Biochemist: A leucine juts from one of the target's helices, a greasy spot on a surface dotted with charges. The target is a putative pre-16S rRNA nuclease from Planctomycetota, possibly just one domain of it.

Its sequence is: MATARFIGIDYGVRRIGVAVADAETRIAVPLATLNGRNDVTRDARAMADLGEREAAGSFVVGLPLNMDGSDSLQTTLTRRFAAELERLSGRPVHLHDERLSSFAAEGVMDEAGVRTRDRKGLADRIAAQKILQAFLDAGS

The starting minibinder is: DEEEEEEEEEELEDFLAYLKLVKNNMRHAIRDGEPREELEELRNAFYKLLDEYAGYPLDEEARRLIREIAEEFDEYLQ

Folding the sequences together gives this model.
């Protein structure tokens, strides 16, 4: 019996971080970094294809709200990406408020001692992993 | 210094990427006949982006993109 998976996504305009978790283990691990395609629909199609290859049952997308809870351009683009991904994949897409997990992400990168520029793709995947793990830890 | 220059260059690259995404989303929304409210929301987000990057020295490509986006929004949202 195929095990449904969760795909975690850190949507960025130049790079898209991806993480995965099996529904049974509920442990998020980094998976990949995709290049942004300067087009939200093309980004969503690429992610829907990746989700199909990874047997995704659902997606979790980090929602980068301003600290006061208002939308930024990145927030707006992320909402549009998530809507397109749901439409193209036919799978549920959950938005996860990143303000609740930002401390944990910063701590992990600092502890590893990895410089941001030398590890941009890794940082994106770790951010996606933190987003997905926080979602799963909340009991969803 | 060299690290500060690299950080500024990356922020300009991010800004250009945002402009290109806004332009493509605007054109798709118009082509697909999205509700006016969606275009107005995208325009509002565009101007917030401009405010956020107001202190950065913009190159010719960024200035051209800004002009194109603003003019196209004005044309369609009159």
């Amino acid at each position: 019996m195929a095990t449904a998976r969760f795909i975690g996504i850190d949507y960025g305009v130049r790079r898209i971080g991806v993480a995965v978790a099996d529904a049974e283990t509920r442990i998020a691990v980094p998976l990949a970094t995709l290049n942004g395609r300067n087009d939200v629909t093309r980004d969503a199609r690429a992610m829907a294809d990746l989700g199909e290859r990874e047997a995704a049952g659902s997606f979790v997308v980090g929602l980068p709200l301003n600290m006061d809870g208002s939308d930024s351009l990145q927030t707006t683009l992320t909402r549009r990406f998530a809507a397109e991904l749901e439409r193209l994949s036919g799978r549920p897409v959950h938005l996860h408020d990143e303000r609740l997990s930002s401390f944990a992400a910063e701590g992990v990168m600092d502890e590893a001692g990895v410089r941001t520029r030398d590890r941009k793709g890794l940082a994106d995947r770790i951010a996606a992993q933190k987003i997905l793990q926080a979602f799963l830890d909340a009991g969803s | 210094d060299e690290e500060e220059e690299e950080e500024e260059e990356e922020e300009l690259e991010d800004f250009l990427a945002y402009l290109k995404l806004v332009k493509n989303n605007m054109r798709h929304a118009i082509r697909d006949g999205e509700p006016r409210e969606e275009l107005e929301e995208l325009r509002n987000a565009f101007y917030k982006l401009l405010d956020e990057y107001a202190g950065y020295p913009l190159d010719e490509e960024a200035r051209r993109l800004i002009r194109e986006i603003a003019e196209e929004f004005d044309e369609y949202l009159q």

Structural biologist: That leucine is the target's L73, and both binder helices reach it. Every structure and binding outcome we discuss is computed, not measured. Each round compares one change with the parent, the best design so far.

Biochemist: What is the expected effect on affinity of N24E, in the binder's first helix?

Structural biologist: A predicted decrease. Asparagine hydrogen-bonds to the backbone of target N38. Glutamate loses that bond and puts a negative charge near target D39, which probably repels it.

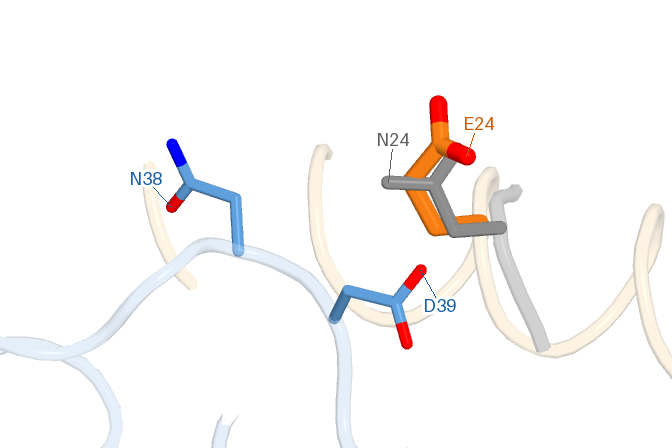
N24E beside target N38 and D39, with the old side chain gray, the new one orange and target residues blue. These views use one predicted model apiece and draw its polar contacts as dashes; some don't hold up in repeat predictions, and the text doesn't count them.

Biochemist: Does A45R, in the second helix, compromise binding?

Structural biologist: Yes, in the predictions. Alanine rests against target L73. Arginine also reaches target D71 and T76, hydrogen-bonding to the former's backbone and to the latter. Those extra contacts don't explain the loss, though its bulk may be awkward here.

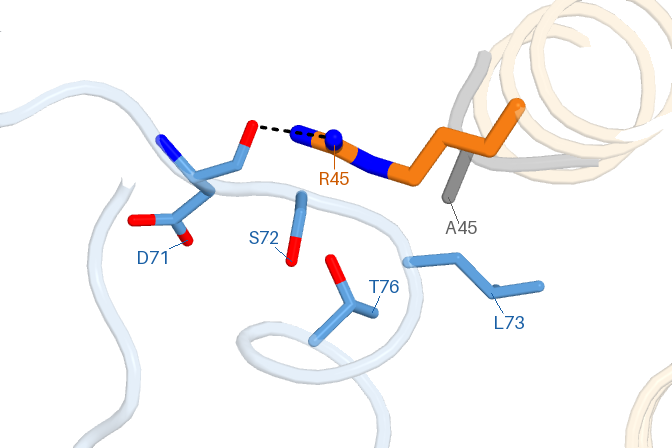
A45R with target D71, L73 and T76.

Biochemist: Should I prioritize A17Y?

Structural biologist: No, predicted binding falls. This first-helix alanine nestles against the target's loop residues V13 and R14. With tyrosine, the binder can't be placed reliably, perhaps because the ring has no room.

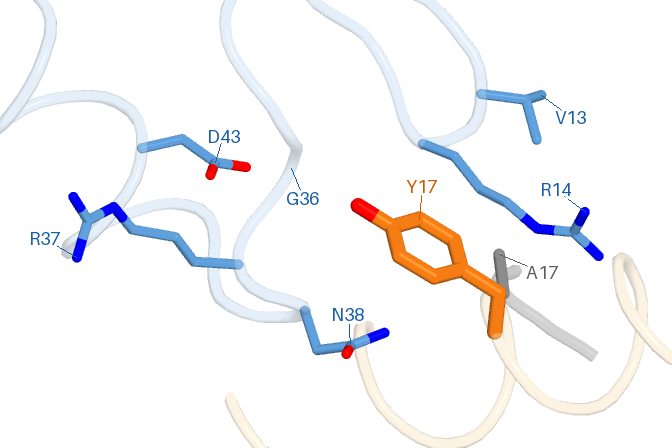
A17Y near target V13, R14 and N38.

Biochemist: What should I expect from E6F?

Structural biologist: No predicted difference to speak of. The glutamate, early in the first helix, only grazes target R117, and phenylalanine finds no lasting partner. Binder E10 loses its salt bridge to target K120, apparently at little cost.

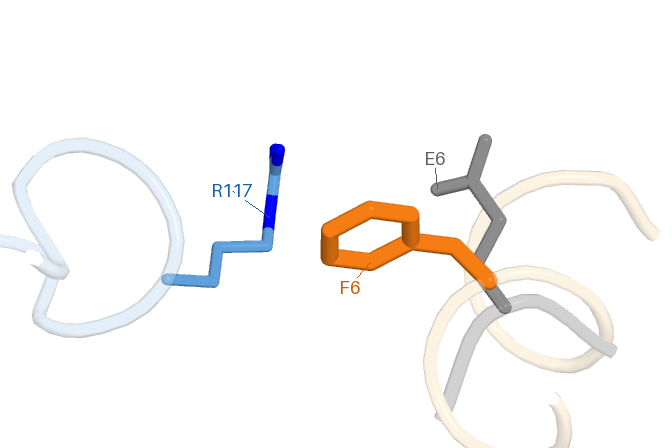
E6F with target R117.

Biochemist: Does A29V weaken binding relative to the parent?

Structural biologist: No, it is predicted to match it. Alanine and valine alike just brush target R80 from the first helix. The bridge from binder E10 to target K120 disappears here too.

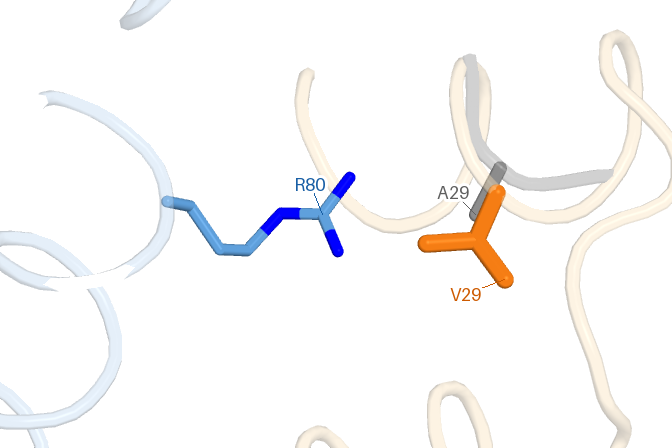
A29V with target R80.

Biochemist: Is E6Y worth prioritizing?

Structural biologist: Not particularly; modelled binding is unchanged. Tyrosine gives up the faint touch on target R117 and makes no stable contact, so this position seems peripheral.

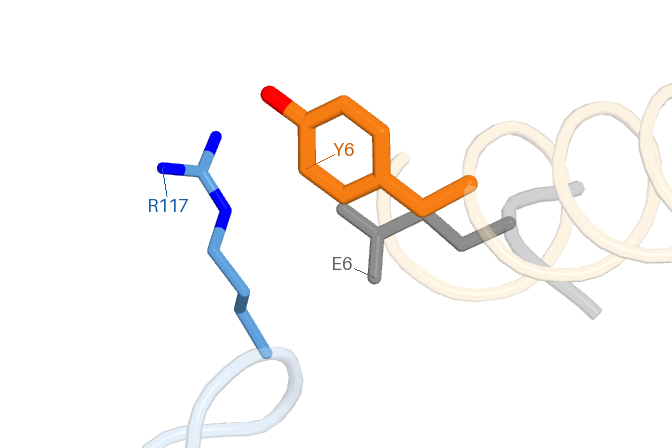
E6Y with target R117.

Biochemist: How is affinity expected to move with L49N?

Structural biologist: Hardly at all. Both side chains lean on target L73 from the second helix, and binder N24 gains a contact with target D39. Position 49 apparently needn't be hydrophobic.

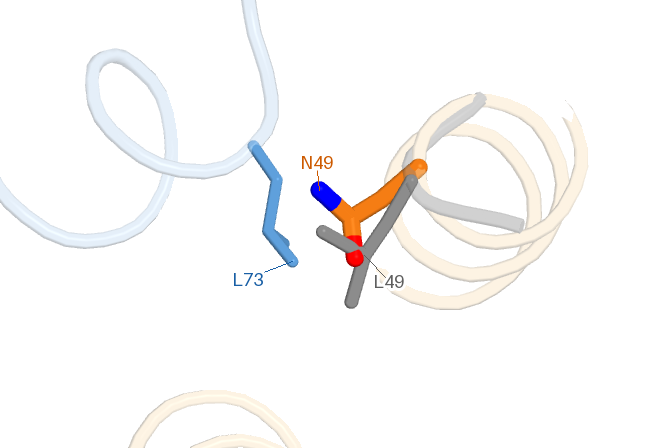
L49N with target L73.

Biochemist: Does E3W compromise binding?

Structural biologist: No, the prediction is level with the parent. Near the binder's N-terminus, neither glutamate nor tryptophan engages the target consistently.

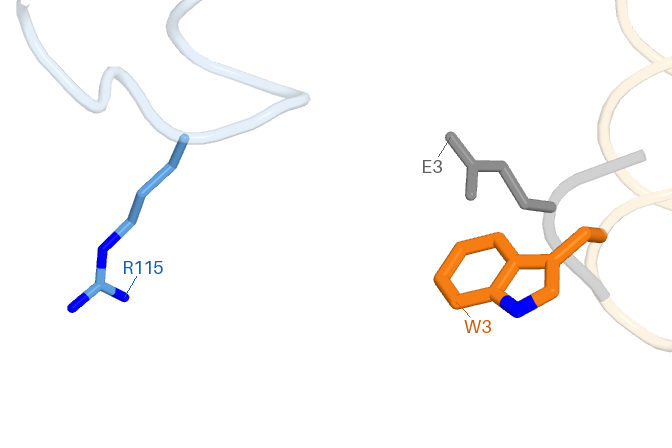
E3W with target R115.

Biochemist: Should I put L21V on my list to make?

Structural biologist: Yes, predicted binding rises. From the middle of the first helix, leucine touches target V13, N38, D39, V40 and L77. Valine keeps V13, N38 and L77, so I infer that a compact hydrophobe fits this partly greasy patch more comfortably. L21V joins the parent.

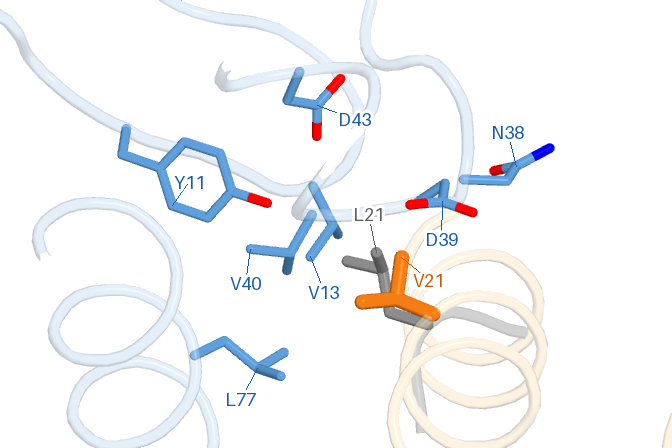
L21V among target V13, N38, D39, V40 and L77.

Biochemist: What is the expected effect of A45G?

Structural biologist: An increase in predicted affinity. Alanine's contact with target L73 fades to a graze, while binder D14 now lies against target R14. Glycine usually destabilizes helices, but with arginine's result, this suggests that leaving space helps the binder settle. A45G is carried forward with L21V.

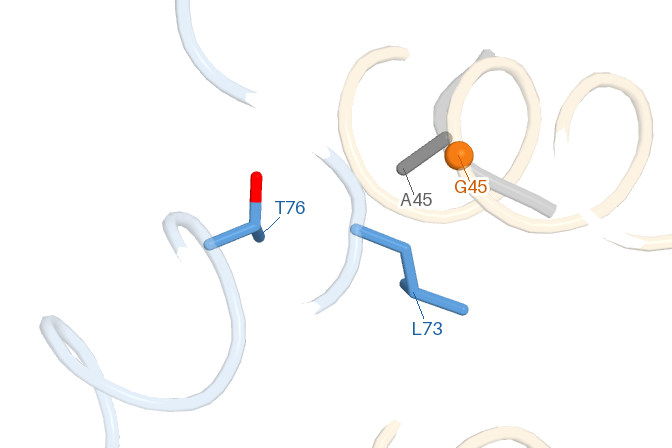
A45G with target L73 and T76.

Biochemist: Does Y18N cost any binding?

Structural biologist: Yes, the predicted loss is large. This first-helix tyrosine covers target V13, L73 and L77 and hydrogen-bonds to Q74. Asparagine retains only L73, probably leaving the hydrophobic patch poorly covered. Elsewhere, binder E10 loses a salt bridge to target R14, while binder K48 gains a hydrogen bond to the target's D71 backbone and binder E41 escapes D71's like charge.

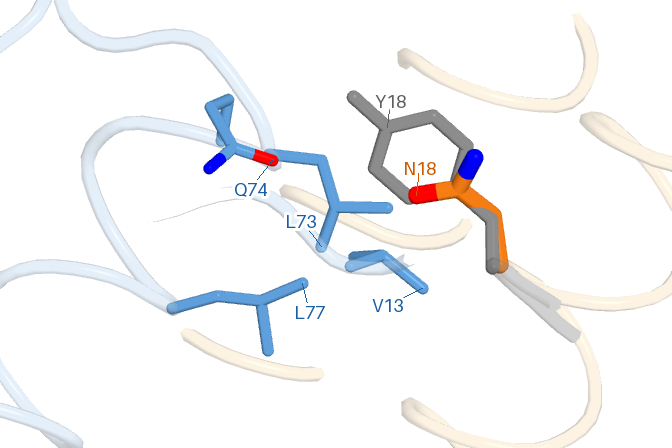
Y18N with target V13, L73, Q74 and L77.

Biochemist: Does N24Q deserve priority?

Structural biologist: No, predicted binding drops sharply. Asparagine bonds to the target's N38 backbone, whereas glutamine yields no trustworthy arrangement of the complex. Glutamate and glutamine are both one carbon longer, so reach may matter as well as charge.

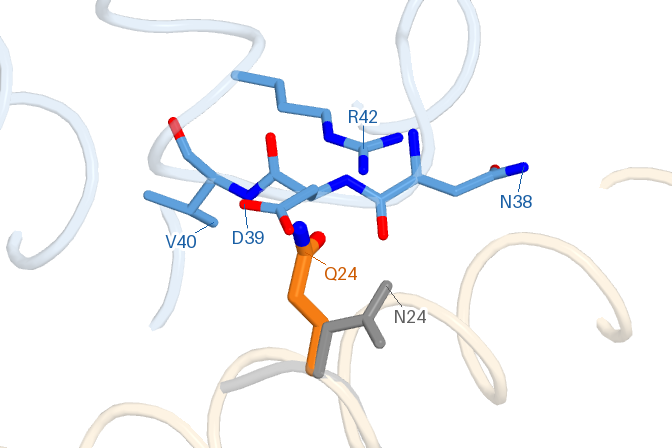
N24Q laid onto the parent's pose, near target N38 and D39.

Biochemist: What do you expect for affinity with E34M?

Structural biologist: A decrease. From the loop between the binder's helices, glutamate forms a salt bridge with target R80. Neutral methionine merely skims that arginine, so the lost charge pairing is the likely cause.

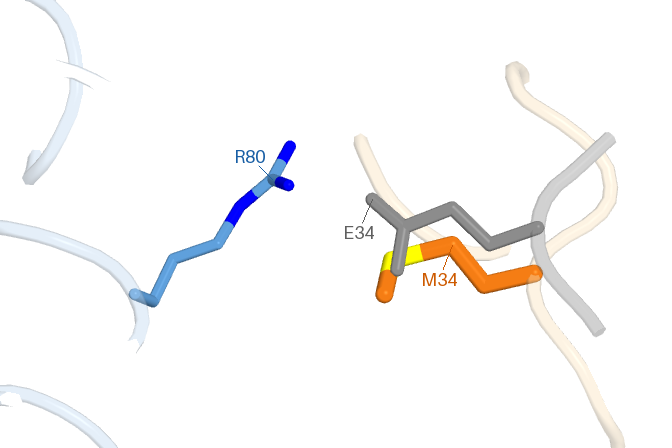
E34M with target R80.

Biochemist: Does A17F compromise binding?

Structural biologist: Yes, severely, according to the modelling. Alanine's snug fit against target V13 and R14 gives way to an uncertain placement of the binder. Tyrosine does likewise, which points to ring size rather than the hydroxyl.

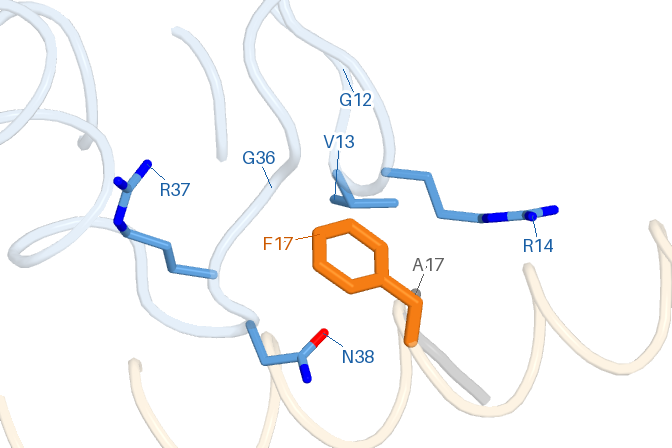
A17F laid onto the parent's pose, near target V13, R14 and N38.

Biochemist: Should I prioritize Y18W?

Structural biologist: No, computed binding falls a long way. Tryptophan touches target V13, L73, Q74 and L77 but lacks tyrosine's hydrogen bond to Q74. Binder N25 shifts its packing from target R80 to L77, binder D14 packs less against target R14, and binder K48 gains a bond to the target's D71 backbone. Since asparagine also fares badly, tyrosine's shape and hydroxyl may both matter.

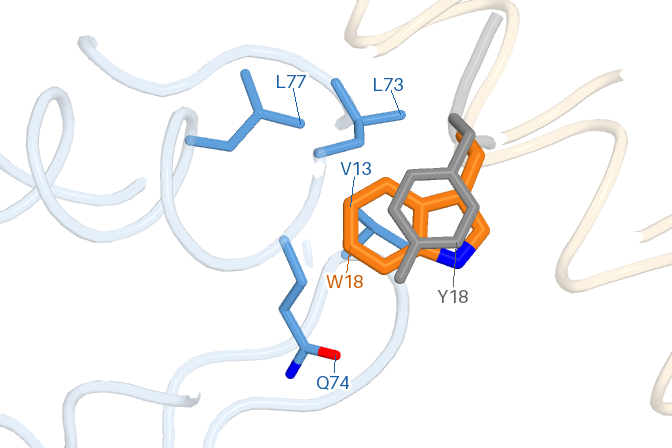
Y18W with target V13, L73, Q74 and L77.

Biochemist: What is the expected effect of V21Q?

Structural biologist: A large decrease. Valine sits against target V13, N38 and L77, while glutamine leaves the binding mode unresolved. A longer, polar side chain is probably hard to bury there.

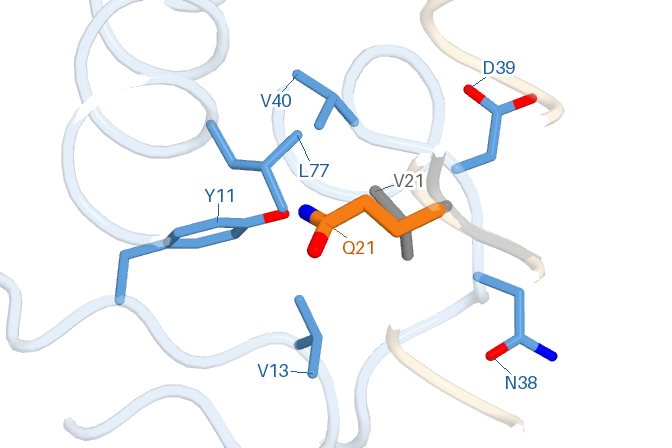
V21Q laid onto the parent's pose, among target V13, N38 and L77.

Biochemist: Does N25S compromise binding?

Structural biologist: No, it's a predicted improvement. This first-helix asparagine presses against target V40 and R80 and hydrogen-bonds to R80. Serine only lightly touches V40, L77 and R80. Losing contacts doesn't explain a gain, though a smaller residue may let R80 find other partners. N25S is kept.

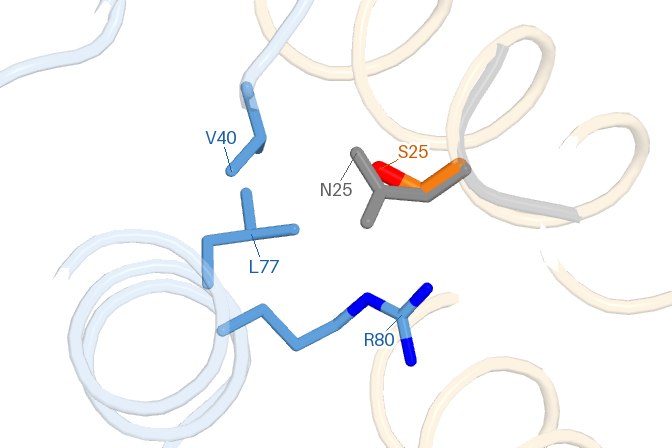
N25S with target V40, L77 and R80.

Biochemist: Which design comes out best overall?

Structural biologist: The one combining L21V, A45G and N25S, with a confidently modelled interface and far better predicted binding than the start.

Its sequence is: DEEEEEEEEEELEDFLAYLKVVKNSMRHAIRDGEPREELEELRNGFYKLLDEYAGYPLDEEARRLIREIAEEFDEYLQ

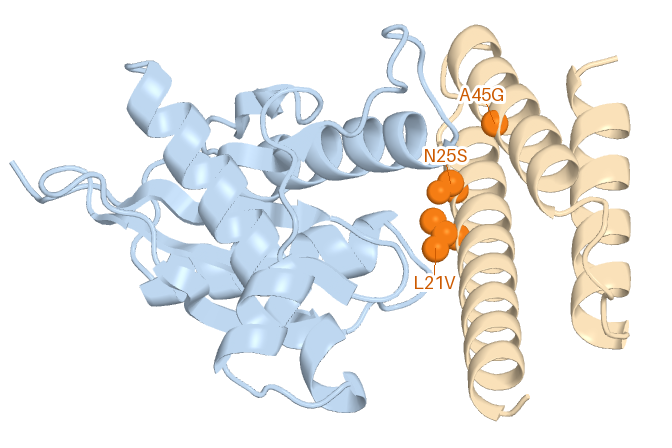
The whole final complex, with the target pale blue, the binder pale orange and side chains that differ from the start as orange spheres.

Biochemist: So what does this target want from a binder?

Structural biologist: The predictions favor a closely fitted core. Binder Y18 covers the target's V13, L73 and L77 and hydrogen-bonds to Q74, with a compact hydrophobe, valine, beside it at 21. They favor small residues nearby: alanine at 17, serine at 25 and glycine at 45. Asparagine at 24 suits the target's N38 backbone.

Around that core, binder acids meet the target's positive charges. E34 pairs with target R80, as does binder E38 in the final model, and binder E10, E13 and D14 pair with target R14. Of these, only E34 is tested directly.

The predictions argue against aromatic rings at 17, arginine at 45, glutamine at 21, longer side chains at 24, and giving up Y18 or the charge at 34. The changes tried at 3, 6, 29 and 49 make little difference. Every predicted gain here comes from a smaller side chain, so at this site fit appears to matter more than added contact.